Q: Which surface does this antibody Fv cover on its target, an Hsp20/alpha crystallin family protein?

Target sequence: MTSKTHLTESDPLVRRYDYGDAVIVAADLGVDDDRVAVDVVQDTAIVTRDDSPTDQYELPVPDGDSTRAFINNGVVTVEVSR

Starting heavy and light chains: VH: DVQLQESGPSLVKPSQTLSLTCSVTGDSNISQRKSWIRKFPGNRLEYMGYVNYKGKTNYNPSLKSRISITRDTSKNQYYLDLNSVTTEDTATYYCANGLLSYWGQGTLVTVSA VL: DIVLTQSPATLSVTPGNSVSLSCRASQSVSSFLHWYQQKSHESPRLLIKAASTRLSGIPSRFSGSGSGTDFTLSINSVETEDFGMYFCQQSNEYPLTFGGGTKLEIK

A: It covers the target strand around Val38, Asp39 and Val41, the strand around Phe70, and loops carrying Asp34, Asp50 and Pro53. Numbering is sequential along each chain, rather than by an antibody scheme. All structures and changes in binding here come from computation, not measurement.

Q: What happens with threonine in place of heavy-chain Asn58, a CDR-H2 residue that grazes target Asp51?

A: The variant scores below the starting design, which remains the current lead. Threonine makes no lasting target contact, though so faint a loss hardly explains the result.

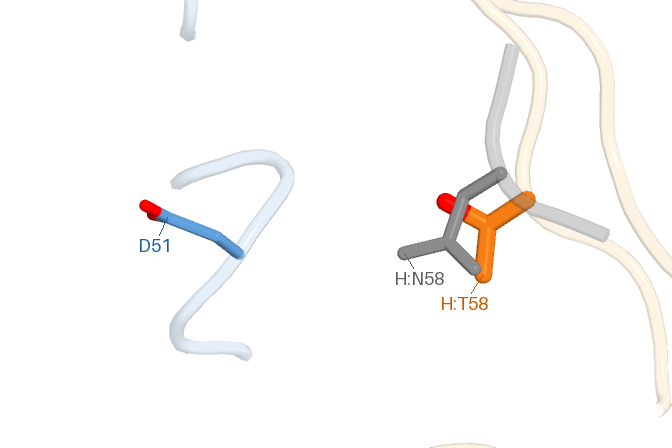
Threonine in place of heavy-chain Asn58 near target Asp51, with the old side chain gray, the new one orange and target residues blue. Only one of the repeated predictions is pictured each time, with dashes for its possible hydrogen bonds; the text follows the consensus of the predictions, so the two can differ.

Q: In CDR-L3, light-chain Tyr94 rests against target Pro53. What about serine there?

A: Predicted affinity is far lower, and the complex cannot be modelled with confidence. Aromatic rings stack well on proline, and serine is probably too small to substitute.

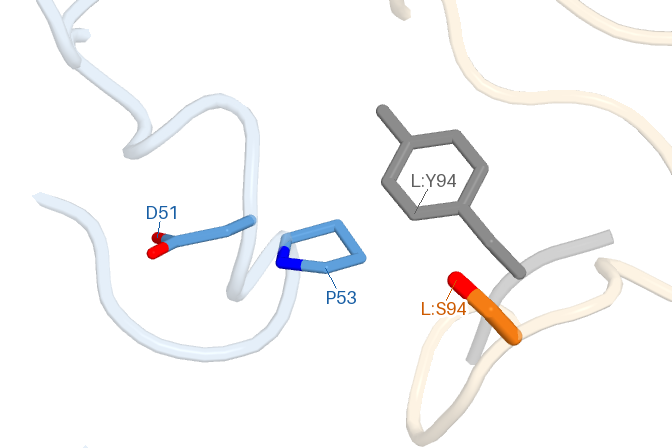
Serine in place of light-chain Tyr94, with target Asp51 and Pro53.

Q: Nearby, light-chain Asn92 only brushes target Pro53 and Thr54. How does tyrosine fare in its place?

A: It is superior by the score and becomes the current lead. The ring lies against target Thr2 and Thr54, likely covering surface that asparagine leaves exposed.

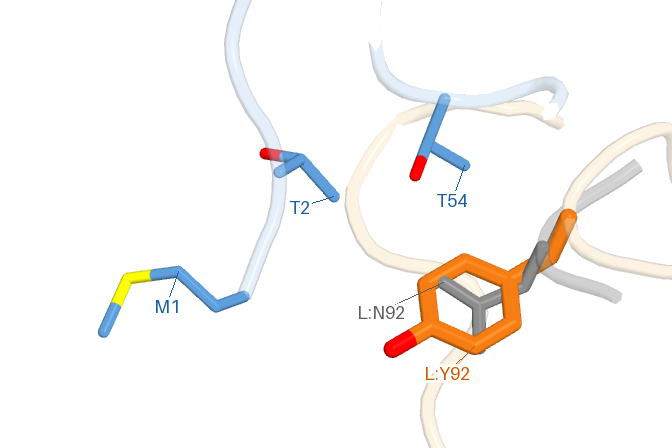
Tyrosine in place of light-chain Asn92, with target Met1, Thr2 and Thr54.

Q: Suppose glycine replaces that light-chain Tyr92, while asparagine replaces heavy-chain Gly98, which skims target Asp39 from CDR-H3?

A: The pair scores far below the current lead, with no reliable binding geometry. Losing the ring, crowding CDR-H3 or both could be responsible.

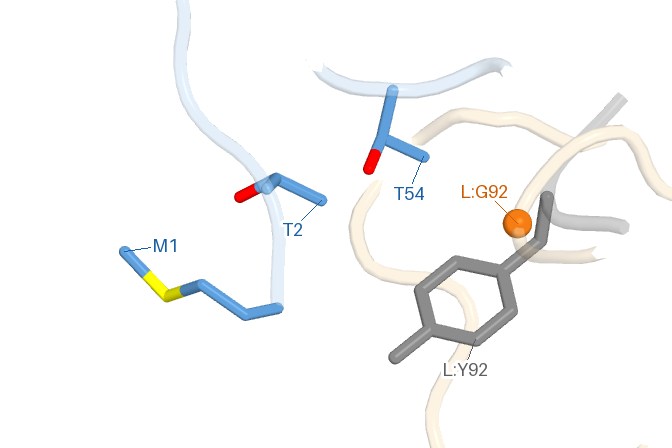
Glycine in place of light-chain Tyr92, with target Met1, Thr2 and Thr54.

Q: Heavy-chain Ser31, in CDR-H1, pairs backbones with target Val38, touches Phe70 and Ile71, and hydrogen-bonds to Ile71's backbone. What does aspartate do there?

A: It is expected to reduce affinity greatly. Only the Phe70 contact survives, and neighboring heavy-chain Ile30 loses its hold on target Ala69 and Phe70, although heavy-chain Arg33 gains a salt bridge to target Asp39. A charge probably sits poorly among backbone carbonyls and nonpolar side chains.

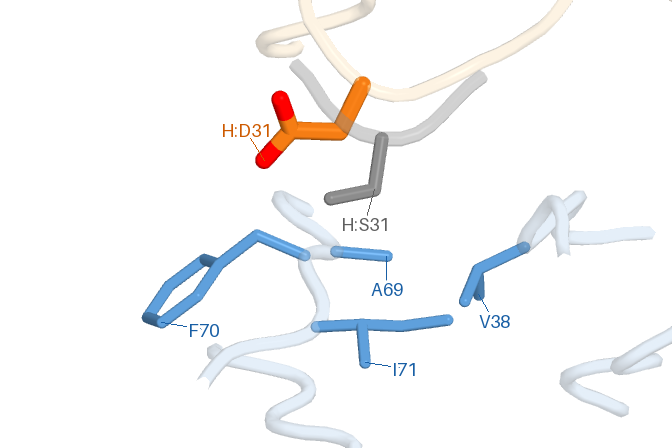
Aspartate in place of heavy-chain Ser31, with target Val38, Ala69, Phe70 and Ile71.

Q: And aspartate in place of heavy-chain Gly98, at the edge of target Asp39?

A: This variant is far inferior by the score, and its placement on the target is uncertain. Repulsion from Asp39 is plausible. The variant with neutral asparagine here also fares badly, so space may be tight, but its second mutation clouds that inference.

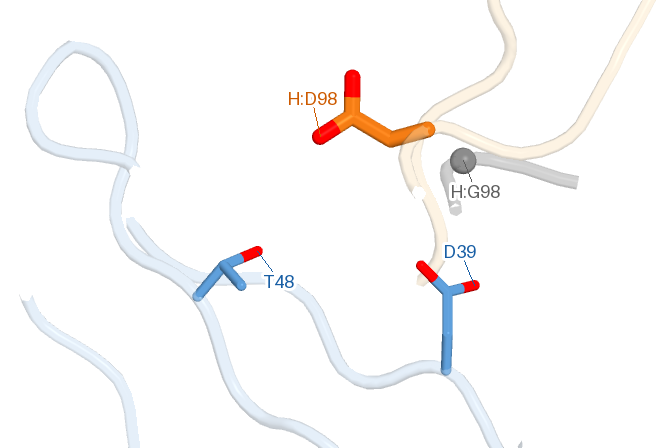
Aspartate in place of heavy-chain Gly98, with target Asp39 and Thr48.

Q: Heavy-chain Asn52 hydrogen-bonds to target Asp50, and light-chain Ser31 grazes target Lys4. What if they become lysine and threonine, respectively?

A: Predicted affinity is higher, and both mutations join the current lead. Heavy-chain Lys52 forms a salt bridge with Asp50 and hydrogen-bonds to the backbone of target Asp34 and Val36. Heavy-chain Lys56 now also bridges to Asp50, and the heavy-chain Gly98 backbone bonds to target Asp39. The threonine still only grazes Lys4. Positive charge in this acidic patch is the likelier cause, though neither mutation is tested alone.

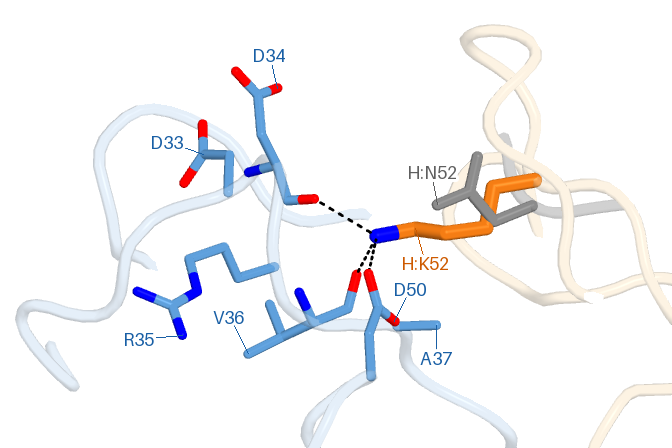
Lysine in place of heavy-chain Asn52, with target Asp33, Asp34, Arg35, Val36, Ala37 and Asp50.

Q: What about leucine in place of heavy-chain Ser31, the partner of target Val38 and Ile71, with tyrosine in place of heavy-chain Leu99, which lies against target Asp39 and Ile46?

A: The variant scores about level with the current lead, which stays. Leucine keeps the Val38 pairing and contacts target Ala69, Phe70 and Ile71, but lacks serine's hydrogen bond to Ile71. Tyrosine adds contact with target Val41 and a backbone bond to Asp39, while heavy-chain Arg33 loses its bonds to the target backbone. Gains and losses may cancel.

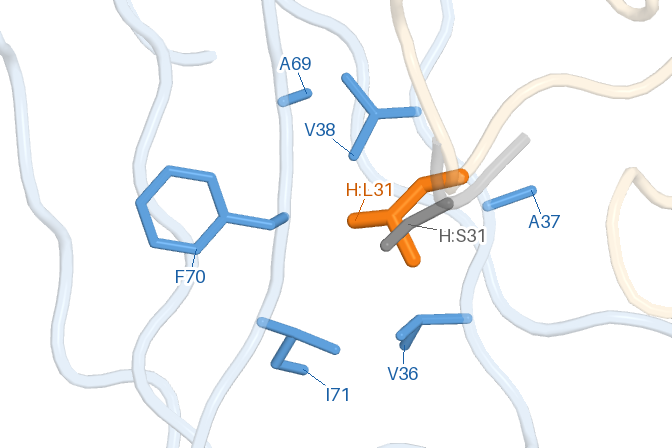
Leucine in place of heavy-chain Ser31, with target Val36, Ala37, Val38, Ala69, Phe70 and Ile71.

Q: How about methionine at that same heavy-chain Ser31, with leucine in place of heavy-chain Tyr102, which brushes target Val40 and Gln42?

A: Together they are expected to reduce affinity. Methionine reaches as far as target Asp33, but the Ile71 hydrogen bond goes, as does heavy-chain Ile30's backbone pairing with target Ala69. The leucine makes no persistent contact. Either mutation could be at fault.

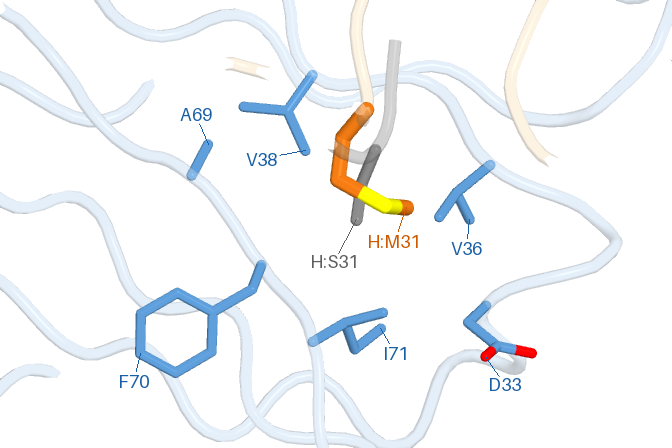
Methionine in place of heavy-chain Ser31, with target Asp33, Val36, Val38, Ala69, Phe70 and Ile71.

Q: Heavy-chain Ile30 meets target Ala69 and Phe70. Heavy-chain Arg33 touches target Ala37, hydrogen-bonds to Thr48 and the Arg49 backbone, and forms a salt bridge with Asp50. What follows from leucine in place of Ile30 and serine in place of Arg33?

A: Predicted affinity is much lower. Both new residues make only glancing contact. Losing arginine's polar network seems the larger cost, but the two effects are not separated.

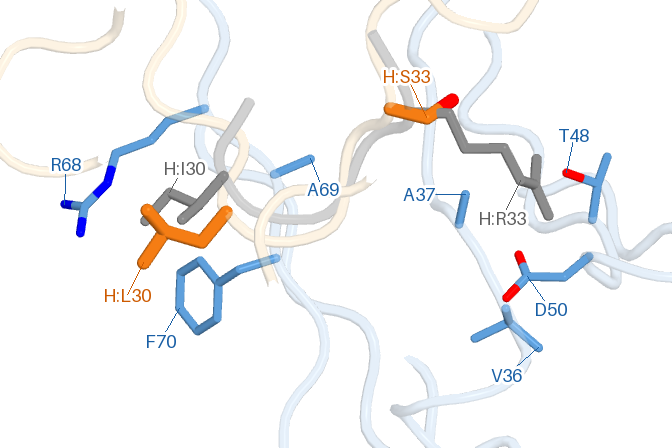
Serine in place of heavy-chain Arg33 and leucine in place of heavy-chain Ile30, with target Ala37, Thr48, Asp50, Ala69 and Phe70.

Q: Consider serine in place of heavy-chain Leu99, against target Asp39 and Ile46, plus valine in place of light-chain Leu55, against target Val41 and Gln42. How do they compare?

A: They score below the current lead. Serine hydrogen-bonds to Asp39 but misses Ile46, and valine only skims Gln42. New hydrogen bonds, here and elsewhere, apparently do not repay the lost nonpolar packing.

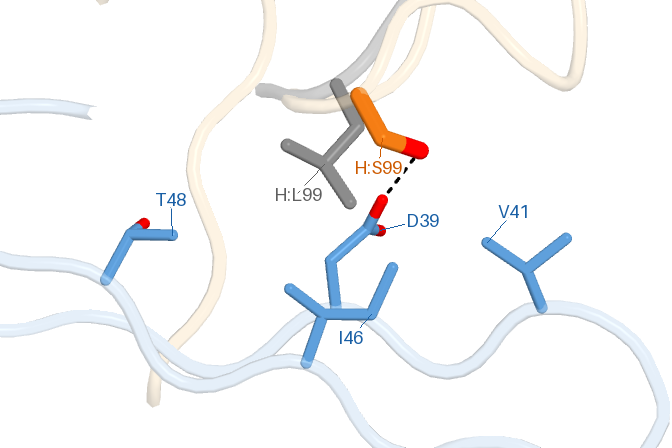
Serine in place of heavy-chain Leu99, with target Asp39, Val41, Ile46 and Thr48.

Q: What does leucine in place of heavy-chain Ser31, beside target Val38 and Ile71, do by itself?

A: It is inferior by the score. Leucine again packs broadly and heavy-chain Arg33 gains a salt bridge to target Asp39, but the Ile71 hydrogen bond and heavy-chain Ile30's contacts disappear. Every replacement for this serine loses the Ile71 bond, suggesting that its small hydroxyl side chain matters more than added bulk.

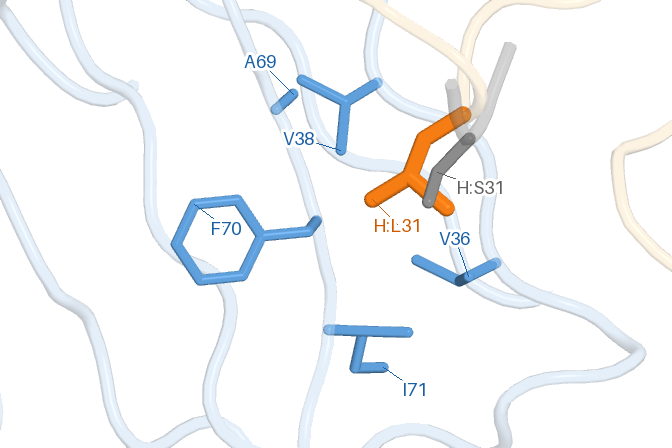
Leucine in place of heavy-chain Ser31, with target Val36, Val38, Ala69, Phe70 and Ile71.

Q: Light-chain Phe32, in CDR-L1, covers target Thr2, Lys4 and Thr54. What about glutamine there, with methionine in place of heavy-chain Tyr102, on the fringe of target Val40 and Gln42?

A: Predicted affinity is lower. Glutamine touches its neighbors only lightly, methionine has no stable contact, and heavy-chain Asn97 loses its hydrogen bond to target Asp39. The missing phenylalanine ring may matter, though both variants that replace Tyr102 score below the current lead.

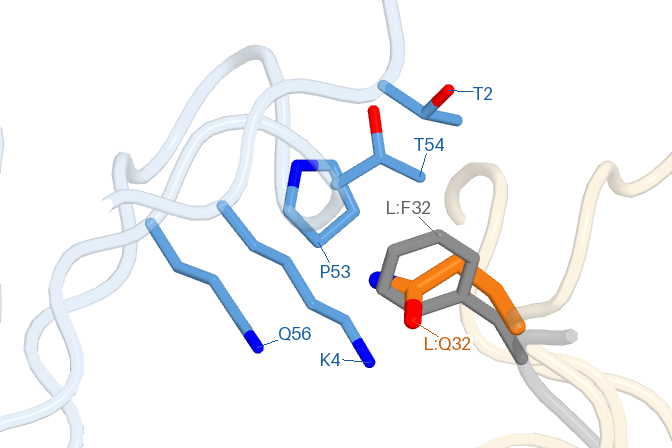
Glutamine in place of light-chain Phe32, with target Thr2, Lys4, Pro53, Thr54 and Gln56.

Q: And phenylalanine in place of heavy-chain Lys52, which bonds to target Asp50 and the backbone of Asp34 and Val36?

A: That is expected to reduce affinity sharply. The ring settles against target Val36 and Ala37 but makes none of those polar bonds, and heavy-chain Arg33 lets go of the target backbone. This site appears to need a hydrogen-bond donor, preferably a charged one.

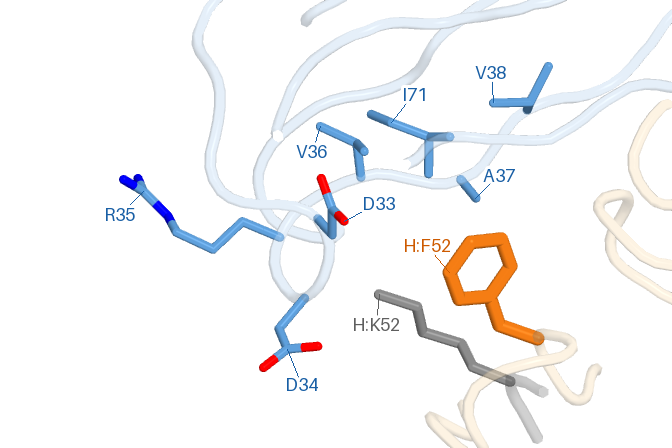
Phenylalanine in place of heavy-chain Lys52, with target Asp33, Asp34, Arg35, Val36, Ala37, Val38 and Ile71.

Q: What about tyrosine alone in place of heavy-chain Leu99, next to target Asp39 and Ile46?

A: It scores above the current lead and is carried forward. Tyrosine keeps both contacts, extends to target Val41 and hydrogen-bonds to Asp39 through its backbone. The ring probably covers this nonpolar patch more fully, a benefit apparently offset earlier by leucine in place of heavy-chain Ser31.

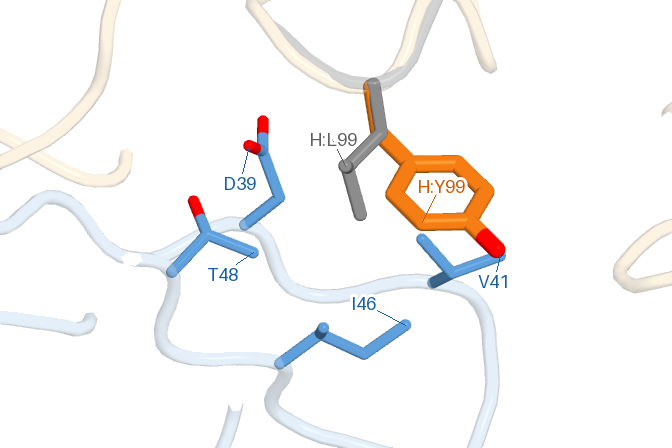
Tyrosine in place of heavy-chain Leu99, with target Asp39, Val41, Ile46 and Thr48.

Q: Which design is best overall?

A: That last variant, which combines heavy-chain Lys52 and Tyr99 with light-chain Thr31 and Tyr92. It scores far above the starting design, and its interface is modelled with confidence.

Final sequences: VH: DVQLQESGPSLVKPSQTLSLTCSVTGDSNISQRKSWIRKFPGNRLEYMGYVKYKGKTNYNPSLKSRISITRDTSKNQYYLDLNSVTTEDTATYYCANGYLSYWGQGTLVTVSA VL: DIVLTQSPATLSVTPGNSVSLSCRASQSVSTFLHWYQQKSHESPRLLIKAASTRLSGIPSRFSGSGSGTDFTLSINSVETEDFGMYFCQQSYEYPLTFGGGTKLEIK

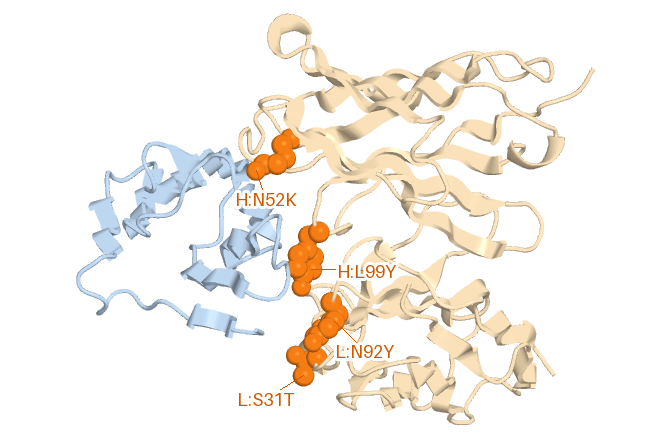
The final complex, with the target pale blue, the binder pale orange and side chains that differ from the start as orange spheres.

Q: What does this target want from a binder?

A: The predictions favor positive side chains around target Asp34 and Asp50, supplied by heavy-chain Arg33, Lys52, Lys54 and Lys56. They favor small heavy-chain Ser31 against the backbone of target Val38 and Ile71, and heavy-chain Asn97 and Gly98 bonding to target Asp39. Aromatic rings suit heavy-chain position 99, over target Val41 and Ile46, and light-chain positions 32, 92 and 94, over the patch formed by target Thr2, Pro53 and Thr54.

They disfavor aspartate at heavy-chain positions 31 and 98, bulk at heavy-chain 31, a nonpolar ring at heavy-chain 52, and smaller side chains in place of those aromatic rings.